# Mutations in a nanobody designed against inorganic triphosphatase

The target is inorganic triphosphatase.

Target sequence: MGVEIERKFLLQGDAWRGLGQTVLLRQGYLSSARERVVRVRIEGEQAMLTIKGANVGATRGEWEYPIPLADAVELLDGLCEQPLIEKYRHRIEHAGMVWEVDEFLGVNAGLLVAEIELASEDQPFEKPEWIGAEVSGDARYYNANLIRHPFSQW

Starting nanobody, numbered sequentially along the chain: EVQLVESGGGLVQPGGSLTLSCAASGFYIIYFPMAWYRQAPGKKRELVAGILVAGITEYMDSVKGRFTISRDNAKNSVYLQMNSLRAEDTAVYYCARGSPEANVRNIPIESWGQGTLVTVSS

This is the structural model for those sequences.
Amino acid sequence: MGVEIERKFLLQGDAWRGLGQTVLLRQGYLSSARERVVRVRIEGEQAMLTIKGANVGATRGEWEYPIPLADAVELLDGLCEQPLIEKYRHRIEHAGMVWEVDEFLGVNAGLLVAEIELASEDQPFEKPEWIGAEVSGDARYYNANLIRHPFSQW
Amino acid sequence: EVQLVESGGGLVQPGGSLTLSCAASGFYIIYFPMAWYRQAPGKKRELVAGILVAGITEYMDSVKGRFTISRDNAKNSVYLQMNSLRAEDTAVYYCARGSPEANVRNIPIESWGQGTLVTVSS
């Protein structure tokens, strides 16, 4: 089992803008019930319907189907539980490392969070000038908490 | 099918203004970089203005302050407002859809419109 190590940061300034590749992500749930999650996600031009079952031990059934983009738009706007998760995801290379900058929209508008994935806890990396304070241990920035307590209500 | 249909070109006097429109169909412009290019006789097609997925705009130097790119996601349309037109702005103007994986330094173009002619002369 691989271990994913991520560090989260706030941003400072606007120098990061336009440096990387950007996709629009829109995500919502037709069912958020733990035993039968039904999720619609648009990422760029690709739309997916995902169904997840309850955990059985350490595993969870997952079924994922591409769906027409127009159908996904209708489902997100008309049927999915609100609020949606909406953000631009910017992928920016700096000094051989890839940063993911999430620019949140909608109820979380104004929030910017950068992440970098590390191979080990001790891997050195160079922070670009547009990287601000580290918030890795601050649970408010986790997606589940941003759904329950959006940035607009902080 | 992806289609880009430009309109609004025509003959205009120096110092005048035009608004070009690009109606997109077969895709949603909110997910793509969009751009206006132009091609004058005997010249290579050149980027005039671009708008990235997150809304960042870029302009060629000679049109900064005179031209404005914008989009209306609800109408699935992209616009180019051209003010203070000069003879050197005479060209066929093309609407273009960029790759969603493009960055600001390299925007591979996936689709082009038919073009609309802008002629600036007295």

All structures and effects on binding described here are computed, and none has been tested by experiment.

## E58Y

Binder Glu58, in CDR2, has no lasting contact with the target. According to the prediction, E58Y makes the binder worse at holding the target. The variant has no reliable modeled placement, and the contacts do not explain the loss.

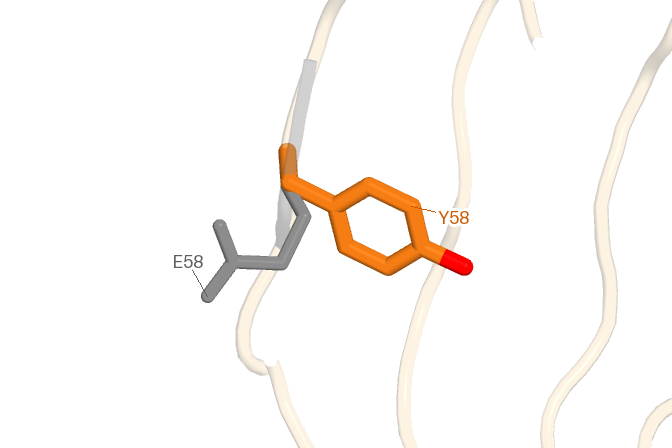
E58Y, with the old side chain in gray and the new in orange; target residues, blue in other close-ups, are too distant to be drawn. Throughout, dashed lines are the polar contacts of just the one model drawn; the text follows the consensus of the predictions, so the two can differ.

## E101Q

Binder Glu101, in CDR3, rests against target Gln21 and hydrogen-bonds to it through the backbone. E101Q gives a worse predicted binder, with no dependable position on the target. Glutamine keeps the approximate shape of glutamate, which suggests that the negative charge matters.

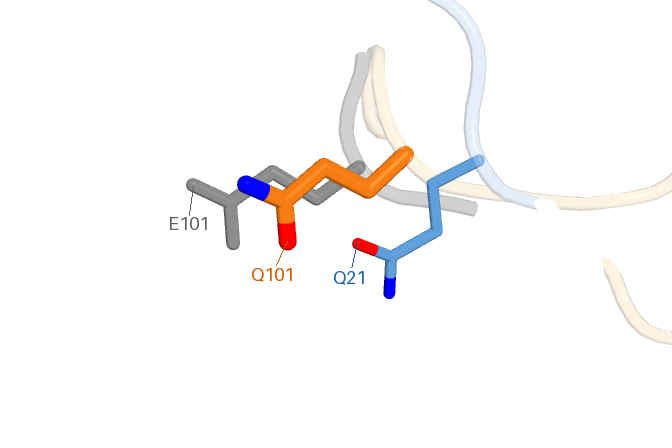
E101Q beside target Gln21.

## V53F, A54Y and I56E

In the binder's CDR2, Val53 touches target Thr22, Leu24 and Tyr88, Ala54 touches target Tyr88, and Ile56 touches target Arg17. Swapping in V53F, A54Y and I56E is expected to leave a far weaker binder. No clear binding mode emerges. The two aromatic rings may crowd the surface around target Tyr88, although their effects cannot be separated from that of I56E.

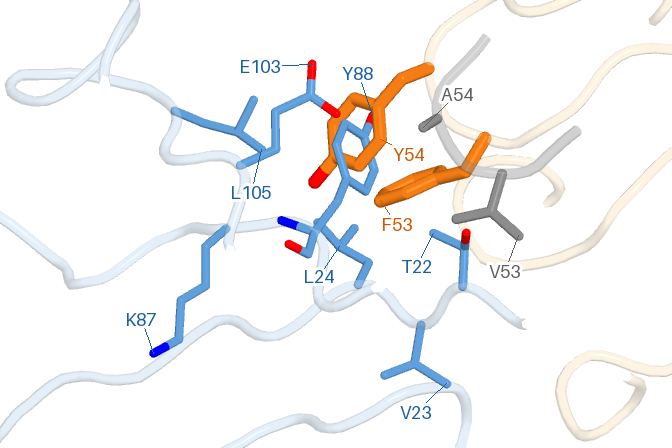
V53F and A54Y near target Thr22, Leu24 and Tyr88.

## F32Y, V53S and V104Y

Binder Phe32, in CDR1, lies against target Glu45, and Val53 meets target Thr22, Leu24 and Tyr88. Binder Val104, in CDR3, touches target Gly18 and shares a backbone hydrogen bond with it. The F32Y, V53S and V104Y variant is predicted to perform far worse than the parent sequence, and its placement is uncertain. Serine may give up useful nonpolar contact at position 53, but any of the mutations could be responsible.

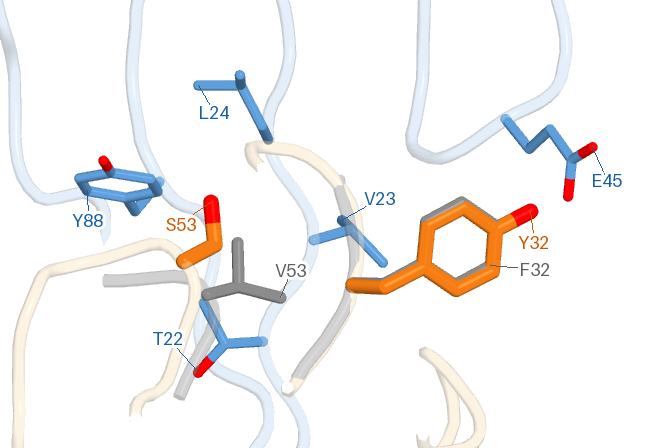
V53S and F32Y with target Thr22, Leu24, Glu45 and Tyr88.

## I30R, P33A and A54S

In the binder's CDR1, Ile30 touches target Leu24 and Pro33 has no regular partner, while Ala54 in CDR2 sits against target Tyr88. Together, I30R, P33A and A54S seem to help predicted binding greatly, and this variant becomes the parent sequence.

Binder Arg30 keeps the contact with target Leu24 and adds a salt bridge to target Glu86, although it also lies against the like-charged target Arg26. Binder Ser54 still touches target Tyr88, and Ala33 remains without a partner. Binder Tyr31, Ile56 and Pro100 gain contacts with target Val73, Gly18 and Gly44, respectively, while binder Glu101 and Val104 lose their backbone hydrogen bonds.

Arginine plausibly suits this site because its aliphatic stem can cover the leucine while its charged tip reaches the glutamate. However, the gain belongs to the three mutations as a set.

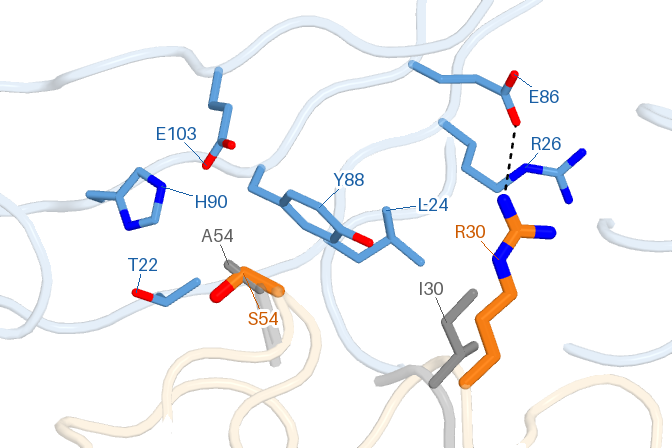
I30R and A54S near target Leu24, Arg26, Glu86 and Tyr88.

## V53W, P100M and N103H

Binder Val53 now lies across target Thr22, Val23, Leu24 and Tyr88, with a backbone hydrogen bond to the tyrosine. In CDR3, Pro100 touches target Gly44 and Glu45, and Asn103 hydrogen-bonds with target Leu19, Gly20 and Gln21. According to the prediction, V53W, P100M and N103H make the binder far worse at holding the target. The model settles on no trustworthy arrangement. Each side chain grows, so crowding is plausible, as is loss of the asparagine's hydrogen bonds.

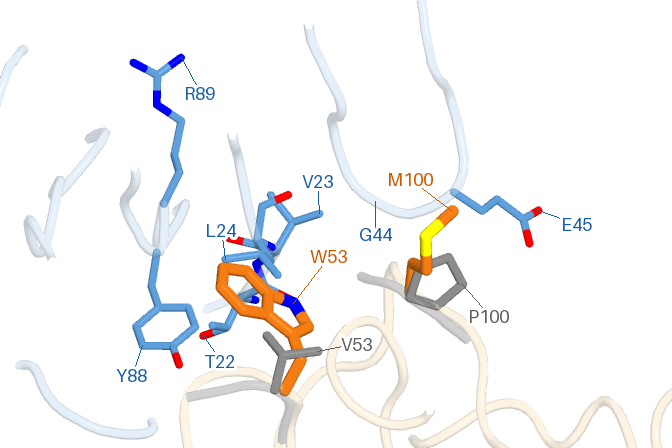
V53W and P100M with target Thr22, Leu24, Gly44, Glu45 and Tyr88.

## A102V

Binder Ala102, in CDR3, forms a hydrogen bond between its backbone and that of target Thr22. A102V gives a far worse predicted binder. The nanobody docks differently, and its Val102 makes no sustained contact. The larger side chain probably keeps the two backbones from approaching closely.

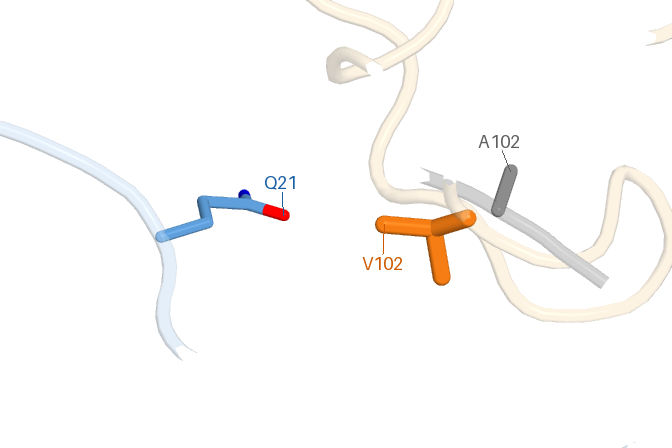
A102V near target Gln21.

## E101W

In the parent sequence, binder Glu101 touches target Gln21 and Val23 and forms a salt bridge with target Arg91. Swapping in E101W is expected to leave a much weaker binder.

Tryptophan contacts target Gln21, Val23, Arg89 and Arg91 but cannot form the salt bridge. Binder Arg30 also loses its packing against target Arg26, and Val53 loses target Thr22 and Leu24. Both E101W and E101Q point to a need for negative charge, although the salt bridge is not seen in the starting design.

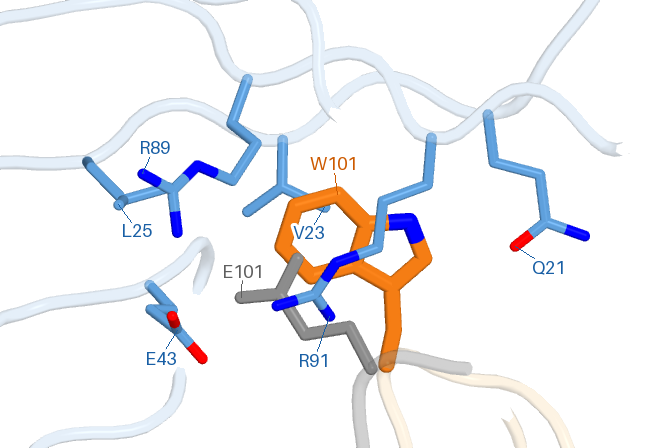
E101W among target Gln21, Val23, Arg89 and Arg91.

## V104A

Binder Val104 now only grazes target Gly18 and Gly20. Against the target, the V104A variant is predicted to perform far worse than the parent sequence. It has no well-defined docking position. Such faint contacts do not explain the loss; valine may instead support the shape of CDR3.

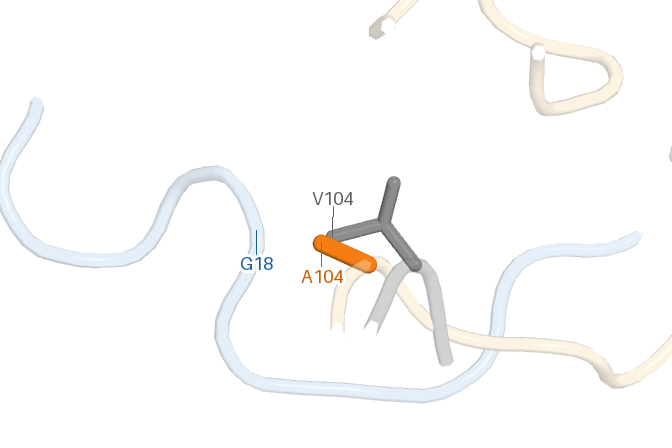
V104A beside target Gly18.

## A102L

This mutation replaces binder Ala102, whose backbone pairs with target Thr22, with leucine. The A102L change seems to hurt predicted binding severely, leaving no credible model of the complex. As with valine, the likely problem is too little room for the side chain.

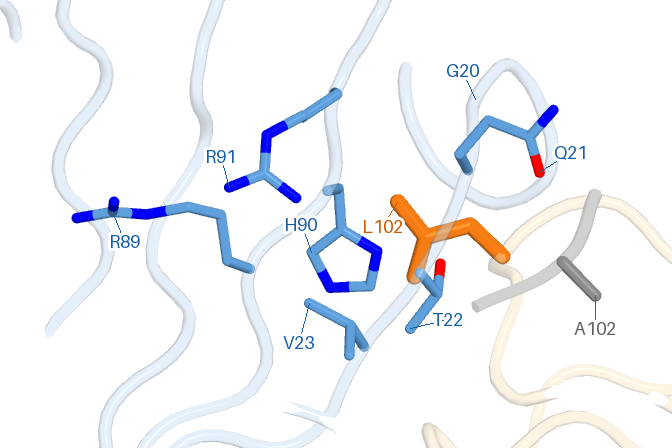
A102L near target Gln21, Thr22, His90 and Arg91.

## R30M, F32Y and V53S

Binder Arg30 touches target Leu24 and Arg26 and pairs with target Glu86. Binder Phe32 meets target Glu45, and Val53 covers target Thr22 to Leu24 and Tyr88. According to the prediction, R30M, F32Y and V53S make the binder far worse at holding the target. Its orientation is unresolved. Methionine cannot keep the salt bridge, but F32Y and V53S also appear in an earlier unfavorable variant, so the cause is ambiguous.

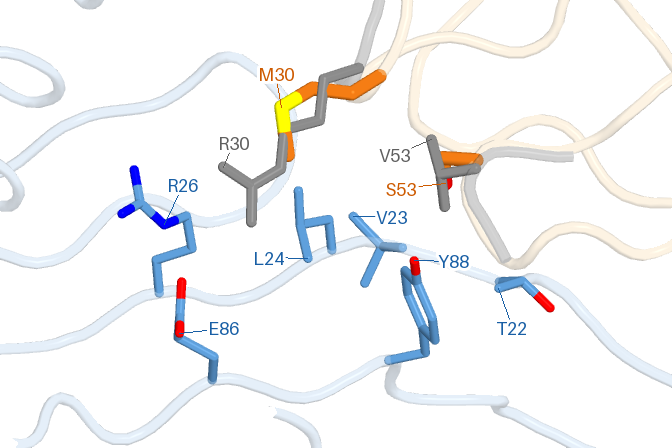
R30M and V53S with target Leu24, Arg26, Glu86 and Tyr88.

## Y28N

Binder Tyr28, in CDR1, leans on Ala70 and Val73 in a target helix. Y28N gives a much worse predicted binder, which cannot be placed with confidence. The short, polar asparagine is probably a poor substitute for an aromatic ring against these nonpolar residues.

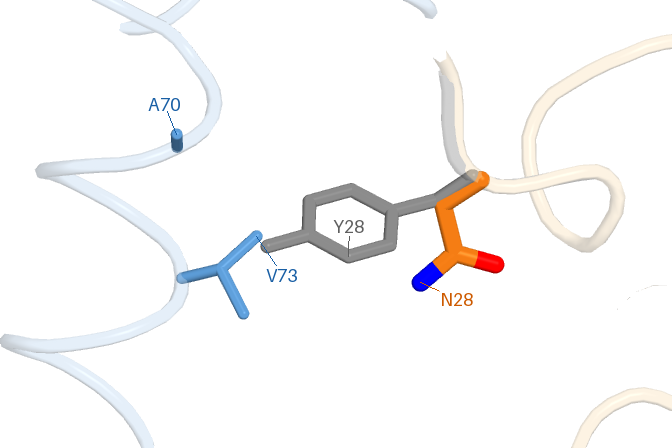
Y28N beside target Ala70 and Val73.

## S54D

Binder Ser54 sits against target Tyr88. Swapping in S54D is expected to weaken binding sharply, and no convincing complex results. A carboxylate may be costly to shield from water beside the ring, and the nearby target Glu103 could repel it.

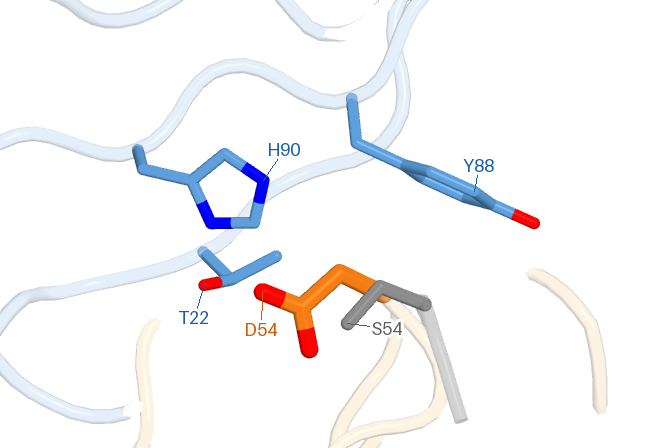
S54D with target Thr22, Tyr88 and His90.

## P100A

Binder Pro100 contacts Gly44 and Glu45 in a target loop. The P100A variant is predicted to perform better than the parent sequence and replaces it. Alanine touches the same residues, so these contacts do not explain the gain. Removing the proline ring may let CDR3 adopt a less strained shape.

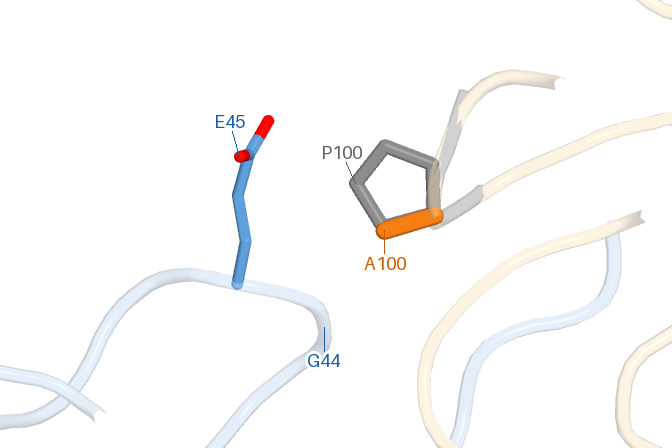
P100A beside target Gly44 and Glu45.

## S54P

Proline replaces binder Ser54, which touches target Tyr88. The S54P change seems to hurt predicted binding greatly.

Binder Pro54 keeps that contact and adds target Thr22. However, neighboring Val53 loses target Thr22 and Val23, and binder Arg30 no longer rests on target Arg26. The rigid ring may distort CDR2. Together with S54D, this suggests a preference for a small, neutral residue that leaves the backbone flexible.

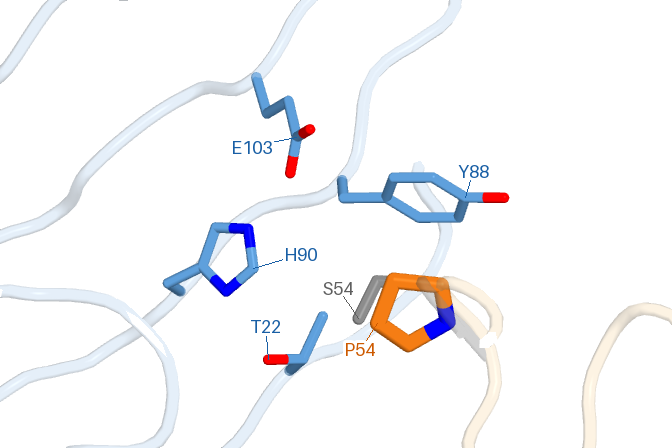
S54P near target Thr22, Tyr88, His90 and Glu103.

## Final design and target preferences

The best design carries I30R, P33A, A54S and P100A. It is predicted to bind far better than the starting nanobody, and its interface is modeled with confidence.

Final sequence: EVQLVESGGGLVQPGGSLTLSCAASGFYIRYFAMAWYRQAPGKKRELVAGILVSGITEYMDSVKGRFTISRDNAKNSVYLQMNSLRAEDTAVYYCARGSAEANVRNIPIESWGQGTLVTVSS

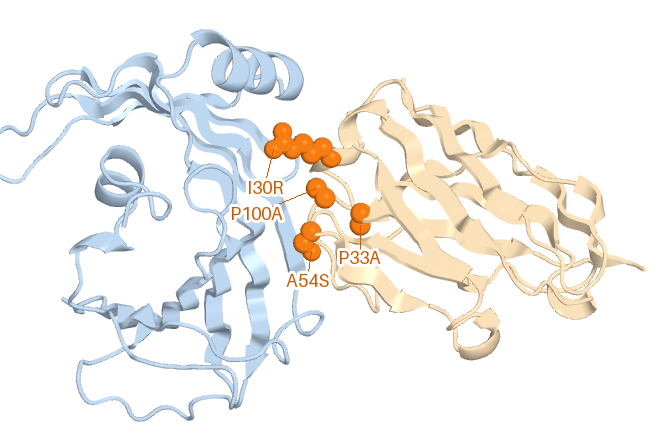
The final complex, with the target in pale blue, the binder in pale orange and the mutated side chains as orange spheres.

The predictions favor a nonpolar patch supported by complementary charges. Binder Tyr31, Val53 and the stem of Arg30 gather around target Leu24. Binder Arg30 supplies a positive charge for target Glu86, and binder Glu101 a negative one for target Arg91. Binder Phe32 adds an aromatic contact with target Glu45, and Ile56 an aliphatic one with target Arg17 and Gly18.

They also favor small binder residues where the chains come close: Ser54 against target Tyr88, Ala100 against target Gly44 and Glu45, and Ala102 along the backbone of target Thr22. The amide of binder Asn103 provides hydrogen bonds to the backbone of target Leu19 and Gly20.

The predictions argue against enlarging binder position 102, removing the charge at 101, or placing aspartate or proline at 54. They support keeping binder Glu58, Tyr28 and Val104, even though none is a steady contact in the final model. Aromatic or polar replacements for binder Val53 also look unfavorable, though that evidence comes only from combined mutations.